User: Which surface of the target, an archaeal KH domain-containing protein, does this nanobody cover?

Target: MAFFKDKTGVSPINCIGVNGSIIFVVESGSAKKAVGQNGEKVKAISSALKKDIKIVERGKTMEDTIEKFIYPIPFNSSKVVKGTLAILLKNPEDRKKLNGNGRKTLRQLRELVKMYHQNVRSVQLL

Starting nanobody: QVQLVETGGGLVQPGGSLRLSCTASGFISDFVPLTWYRQAPGKQRELVAVISSDLGLSNYTDSVRGRFTISRDNTKNMVYLQMNSLKPEDTAVYYCNVKNLDSWGQGTQVTVSS

Folding the sequences together gives this model.
């Protein structure tokens, strides 16, 4: 938290660690400042921490945040049922784009949406 | 490994209906999504429909939305694809699958022709 602000000039709302990556959640409109010109601030943090760094702007709703996180993949709706976040993709074929890389994106999304629903334990794409 | 057997294909006129069935040789949890795919001659296998029984949710590719219905009967260990308003473009071999299983069954042929 304090290290990120010192390097970027942006105070993160949240810091989420997931499998060799760190997600910094910032207020809407702050991502450009945090990334820096040509991404130099994020690259510096990534090198210092030896982790992949993602900067995510907090949406007003869970769906706003999902939309930004999985961009450019469109979805029609989402629902939390029995501790599972279900995302109904506009095109179900896009499931393979999000299931790749050992499901890293889905694990990141699972932890990210806990800002809205702390009981989410898994993510399913439909 | 679970093996899946597809049945119910056949020859049907445009506008007709068929109900495909997928029978599993082993246990498939209610928590595992099930998928129907199809492959037309000379084309890549494409997703048709997916169902999550534990969530009560399903989804479809745009080309079949509103015409096809995927369902599951857990008491019989069966998954169905009800296909209505069939078109010549629906002609393909249809496959069911569980998770990202790399093993495919023989499928069932659906031919829509006048």
């Amino acid at each position: 938290m304090a290290f990120f602000k010192d390097k970027t000039g942006v105070s993160p709302i949240n810091c989420i660690g997931v499998n060799g990556s760190i997600i910094f959640v910032v207020e809407s409109g702050s991502a450009k400042k945090a990334v820096g010109q040509n991404g130099e601030k994020v690259k510096a943090i990534s090198s210092a921490l030896k982790k992949d760094i993602k900067i995510v702007e907090r949406g007003k709703t869970m769906e706003d945040t999902i939309e930004k996180f999985i961009y450019p993949i469109p979805f029609n709706s989402s629902k939390v049922v029995k501790g599972t976040l279900a995302i109904l993709l506009k095109n179900p074929e896009d499931r393979k784009k999000l299931n790749g890389n050992g499901r890293k994106t889905l694990r990141q999304l699972r932890e990210l949406v806990k800002m809205y629903h702390q009981n989410v334990r898994s993510v399913q794409l439909l | 490994q679970v093996q899946l057997v597809e049945t119910g294909g056949g020859l049907v006129q445009p506008g007709g209906s068929l109900r495909l069935s997928c029978t599993a040789s082993g246990f498939i949890s209610d928590f595992v999504p099930l998928t129907w795919y199809r492959q037309a001659p000379g084309k890549q296998r494409e997703l048709v429909a997916v169902i999550s029984s534990d969530l009560g949710l399903s989804n479809y590719t745009d080309s079949v939305r509103g015409r096809f219905t995927i369902s599951r009967d857990n008491t019989k260990n069966m998954v169905y694809l009800q296909m209505n308003s069939l078109k010549p473009e629906d002609t393909a071999v249809y496959y069911c699958n569980v998770k990202n299983l790399d093993s495919w069954g023989q499928g069932t042929q659906v031919t829509v022709s006048s």

Reply: It covers strands near the target's C-terminus and an adjoining loop and helix, mainly using CDR2. Numbering is sequential along each chain, not by an antibody scheme. All structures and binding effects here come from computation, not measurement. Each variant is compared with the template, the best design so far.

User: What does p.Asp54Leu do in the binder's CDR2?

Reply: Asp54 grazes target Lys82 and Gln124. The variant scores below the template, with no reliable pose. Losing a negative charge near the lysine may be the cost.

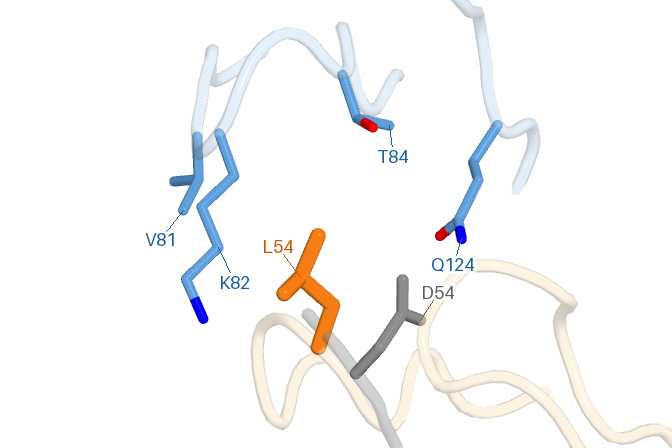
The p.Asp54Leu swap near target Lys82 and Gln124, with the old side chain gray, the new one orange and target residues blue. Only one of the repeated predictions is pictured each time, with dashes for its possible hydrogen bonds; only those that persist from model to model count as bonds in the text.

User: And p.Asn59Tyr?

Reply: Asn59, also in CDR2, hydrogen-bonds to the backbone of target Leu89 and Leu126 and rests against Pro92 and Leu126. Tyrosine scores far below the template, and its placement is uncertain. A bulky ring probably cannot reproduce the small amide's bonds.

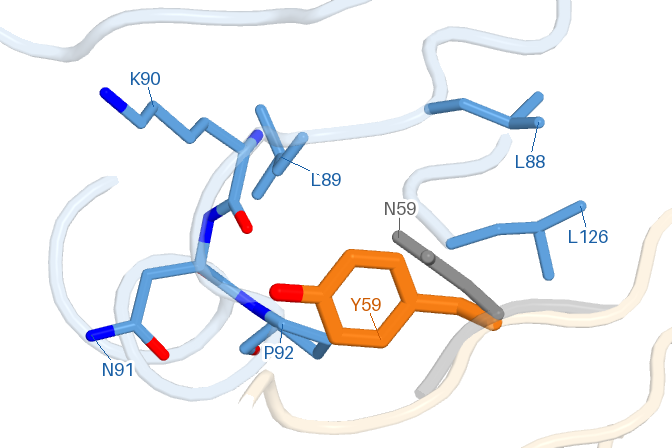
The p.Asn59Tyr swap, overlaid on the template pose near target Leu89, Pro92 and Leu126.

User: What about p.Asn59Arg?

Reply: This replaces the same backbone-bonding amide. It scores far below the template, without a dependable pose. Arginine donates hydrogen bonds but is probably too long for this spacing.

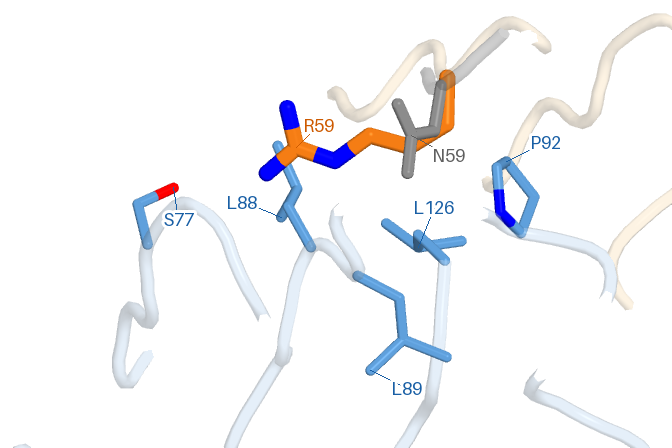
The p.Asn59Arg swap, overlaid on the template pose near target Leu89, Pro92 and Leu126.

User: How does p.Ser52Gln/p.Asp54Ser/p.Leu57Phe fare?

Reply: Ser52 hydrogen-bonds to target Gln124, Asp54 brushes Lys82 and Gln124, and Ser52 and Leu57 both touch Leu126. This CDR2 combination scores far below the template and yields no trustworthy pose. Crowding around Leu126 is plausible, but no single swap can be blamed.

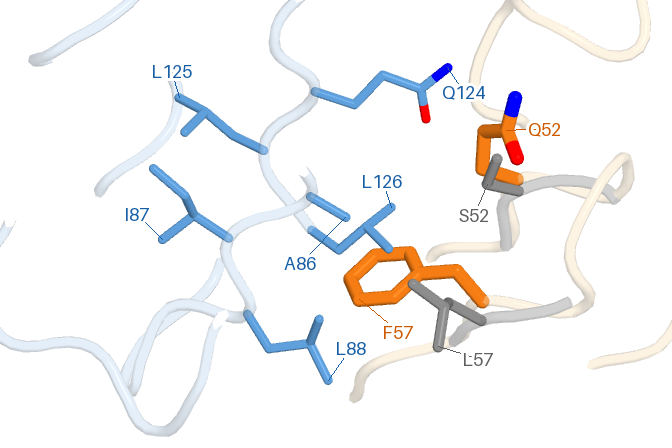
The p.Ser52Gln/p.Leu57Phe swaps, overlaid on the template pose near target Leu88, Gln124 and Leu126.

User: And p.Asp54Glu?

Reply: It lengthens the acid beside target Lys82 and Gln124. The variant scores about level with the template, which stays. Glutamate still skims Lys82, so keeping the charge may be enough.

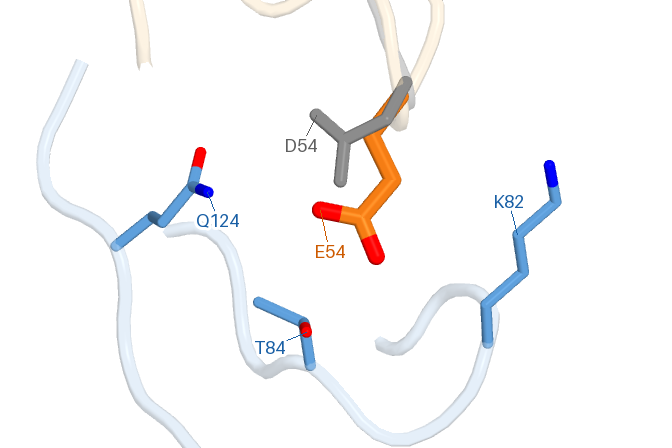
The p.Asp54Glu swap near target Lys82, Thr84 and Gln124.

User: What of p.Asp54Trp?

Reply: Aspartate's light contacts with target Lys82 and Gln124 are again at stake. Tryptophan scores below the template, with its pose unresolved. Together with leucine and glutamate, it suggests this edge prefers an acid to a hydrophobic group.

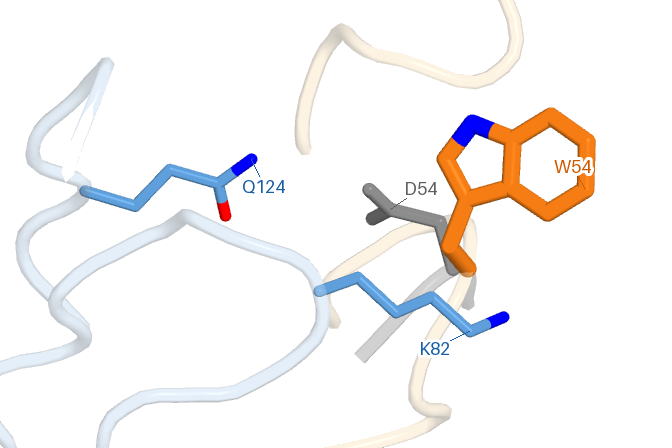
The p.Asp54Trp swap, overlaid on the template pose near target Lys82 and Gln124.

User: How about p.Asn59Leu?

Reply: Asn59 bonds to the target backbone at Leu89 and Leu126. With leucine, the design scores below the template and has no convincing pose. The size is similar, which may soften the loss, but the side chain cannot hydrogen-bond.

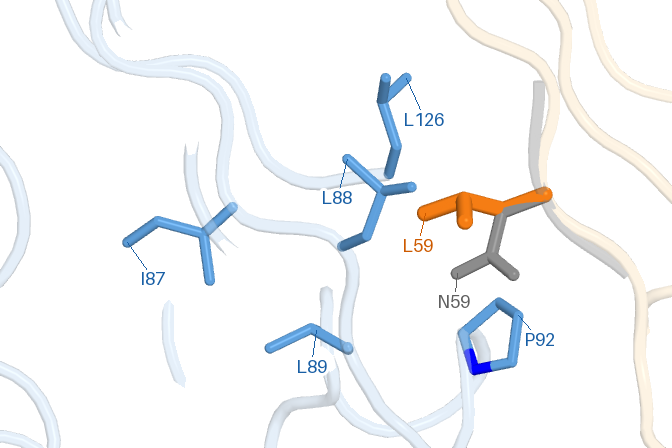
The p.Asn59Leu swap, overlaid on the template pose near target Leu89, Pro92 and Leu126.

User: And p.Ser52Asp/p.Leu55Met/p.Asn59Asp?

Reply: Ser52 and Asn59 make the hydrogen bonds already described, while CDR2's Leu55 lies against target Val81, Thr84 and Gln124. The variant scores far below the template, and no firm pose emerges. Burying acids near Leu126 could be costly, though the swaps' effects cannot be separated.

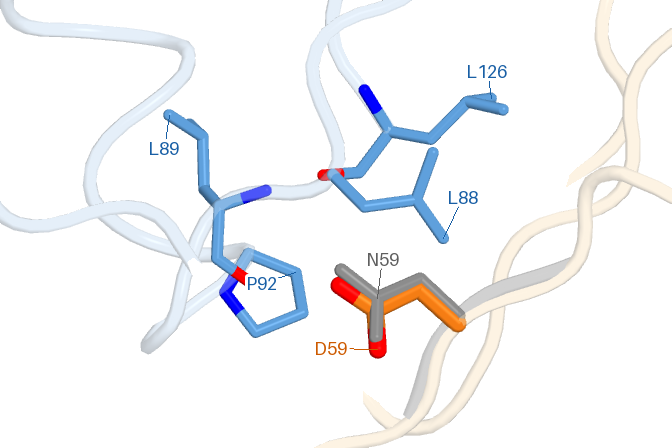
The p.Asn59Asp swap, overlaid on the template pose near target Leu89, Pro92 and Leu126.

User: What does p.Val50Asp do?

Reply: Val50, in CDR2, sits against target Leu126. Aspartate scores far below the template, leaving the pose in doubt. A charge pressed against leucine would likely shed water with little compensation.

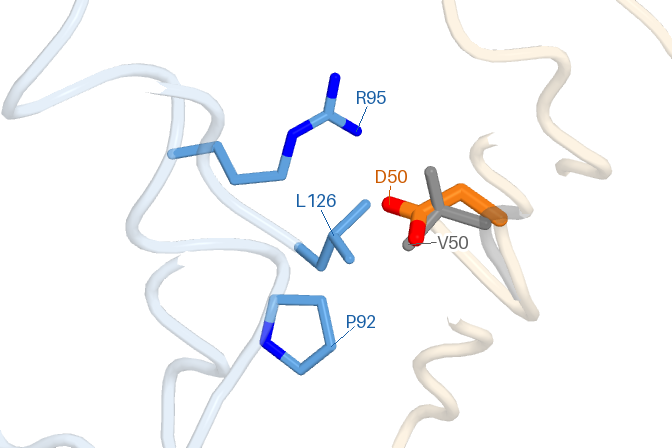
The p.Val50Asp swap, overlaid on the template pose near target Pro92, Arg95 and Leu126.

User: And p.Leu57Tyr?

Reply: Leu57 also leans on target Leu126. This variant scores far below the template and cannot be placed reliably. The space may suit a branched aliphatic chain better than a long, rigid ring.

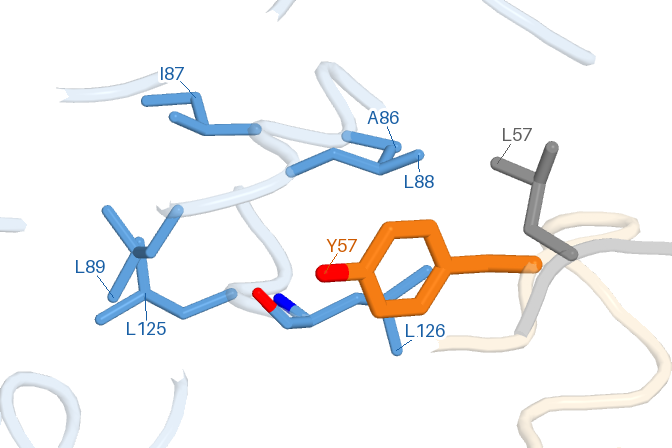
The p.Leu57Tyr swap, overlaid on the template pose near target Ala86, Leu88 and Leu126.

User: What happens with p.Val32Glu?

Reply: Val32, in CDR1, has no consistent target contact. The variant scores above the template and takes its place. Glu32 has no consistent contact either, and binder Leu55 loses touch with target Gln124, so contacts do not explain the gain.

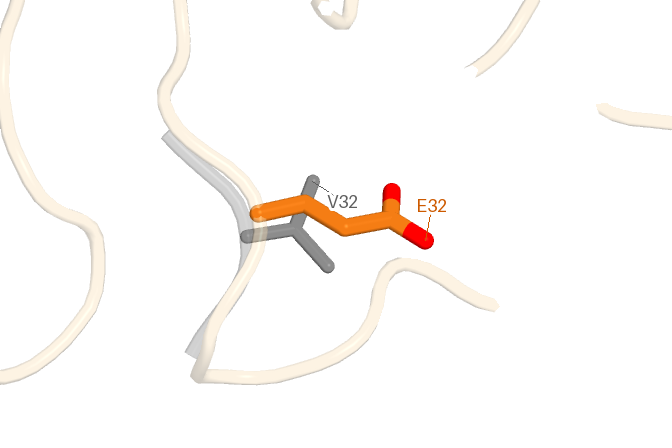
The p.Val32Glu swap, with no target residue close enough to draw.

User: And p.Ser52Ala?

Reply: In this template, Ser52 simply touches target Leu126. Alanine scores about the same and is not kept. It retains that contact, suggesting the hydroxyl is dispensable. Elsewhere, binder Glu32 forms a salt bridge with target Arg103, Val50 meets Arg95, and Ser53 gains a backbone hydrogen bond with Gln124.

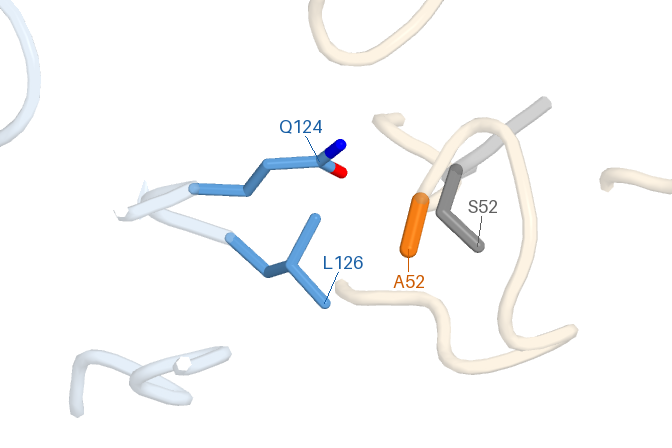
The p.Ser52Ala swap near target Gln124 and Leu126.

User: How does p.Val50Trp fare?

Reply: It replaces the valine contacting target Leu126. Tryptophan scores far below the template, with no credible pose. Since aspartate also loses here, the site probably needs something both small and nonpolar.

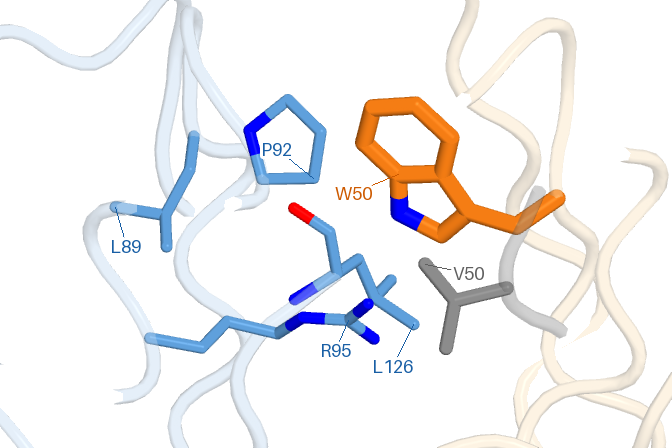
The p.Val50Trp swap near target Pro92, Arg95 and Leu126.

User: What about p.Leu57Val?

Reply: This shortens another neighbor of target Leu126. The variant scores below the template. Val57 touches Leu88 as well as Leu126, and binder Asn59 also reaches Leu88. Those added contacts do not explain the drop, though valine may fill the space less well.

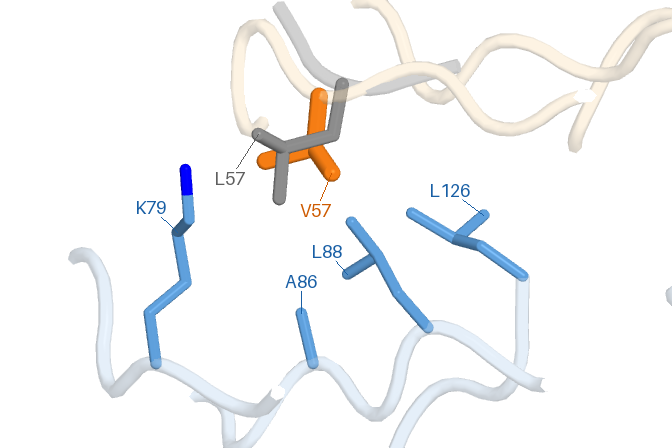
The p.Leu57Val swap near target Leu88 and Leu126.

User: And p.Phe31Ser?

Reply: Phe31, in CDR1, makes a backbone hydrogen bond with target Gln124. Serine scores on a par with the template and is not adopted. The bond persists and binder Leu55 regains Gln124, so the ring seems to add little.

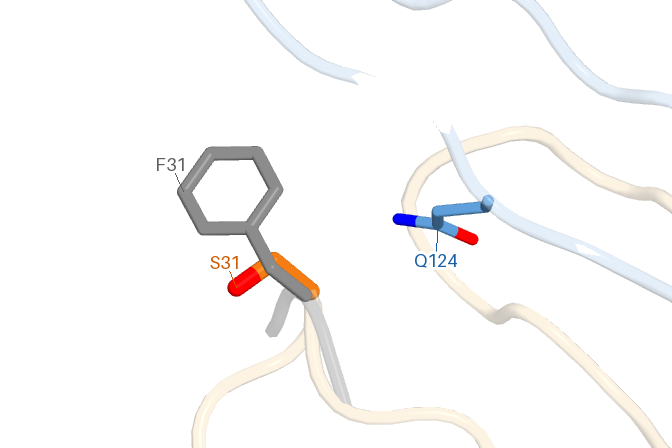
The p.Phe31Ser swap near target Gln124.

User: What does p.Pro33Thr do?

Reply: Pro33, in CDR1, rests on target Gln124. Threonine scores above the template, so it is carried forward with Glu32. Thr33 hydrogen-bonds to target Arg95, and binder Leu55 touches Gln124 again. Offering the helix a hydroxyl, which proline lacks, likely helps.

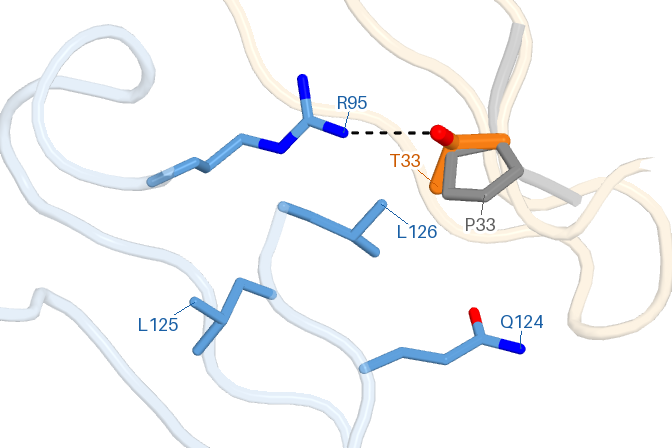
The p.Pro33Thr swap near target Arg95 and Gln124.

User: And p.Leu55Ile/p.Leu57Ile/p.Lys99Glu?

Reply: Leu55 contacts target Val81, Thr84 and Gln124, Leu57 contacts Leu126, and CDR3's Lys99 sits near the like-charged Arg103. The combination scores above the template and replaces it. Ile55 keeps Val81 and Thr84, Ile57 spans Lys79, Val81, Leu88 and Leu126, and Glu99 only grazes Arg103. Binder Asn59 adds Leu88. Broader packing and relief of repulsion may both contribute, but no swap is isolated.

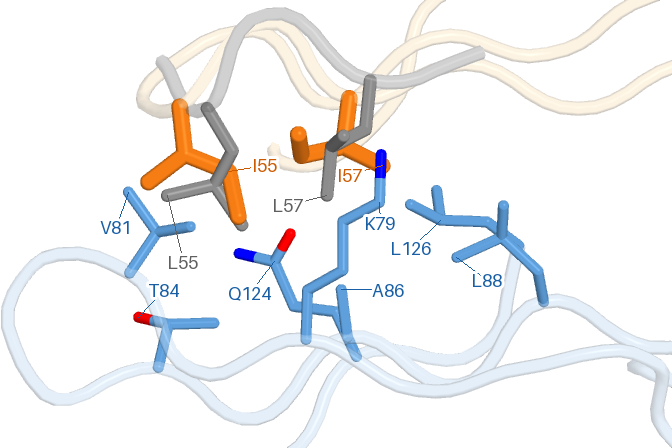
The p.Leu55Ile/p.Leu57Ile swaps near target Lys79, Val81, Thr84, Leu88 and Leu126.

User: Which design is best overall?

Reply: The one carrying p.Val32Glu/p.Pro33Thr/p.Leu55Ile/p.Leu57Ile/p.Lys99Glu. It scores far above the start, with moderate confidence in its predicted interface.

Final nanobody: QVQLVETGGGLVQPGGSLRLSCTASGFISDFETLTWYRQAPGKQRELVAVISSDIGISNYTDSVRGRFTISRDNTKNMVYLQMNSLKPEDTAVYYCNVENLDSWGQGTQVTVSS

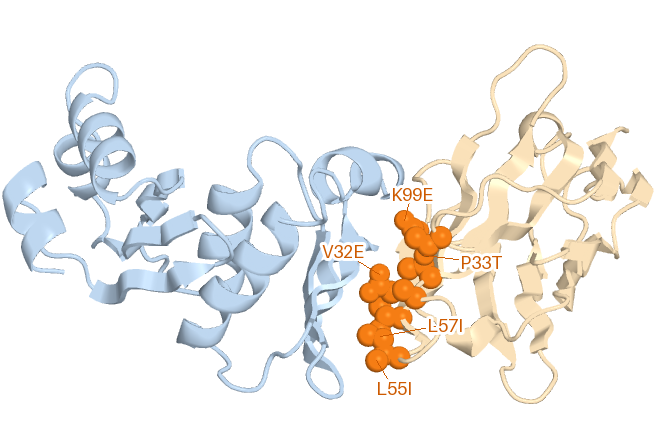
The final complex, with the target pale blue, the binder pale orange and side chains differing from the start as orange spheres.

User: What does this target want from a binder?

Reply: The predictions favor a snug fit around target Leu126, with a compact nonpolar residue at binder position 50, a small one at 52, and leucine or isoleucine at 55 and 57 across the strands. They favor keeping Asn59 for its bonds to the target backbone. Framework Leu47, never varied, covers target Pro92 and Glu93.

Around this core, they favor polar and acidic groups. In the final model, binder Glu32 pairs with target Arg103, Asp62 pairs with Lys90, and Asp54 hydrogen-bonds to Gln124. Threonine is favored at 33, although its Arg95 bond is not evident in that model.

They disfavor aromatic bulk at 50, 57 or 59, an acid at 50, valine at 57, hydrophobic groups at 54, and possibly a positive charge facing target Arg103.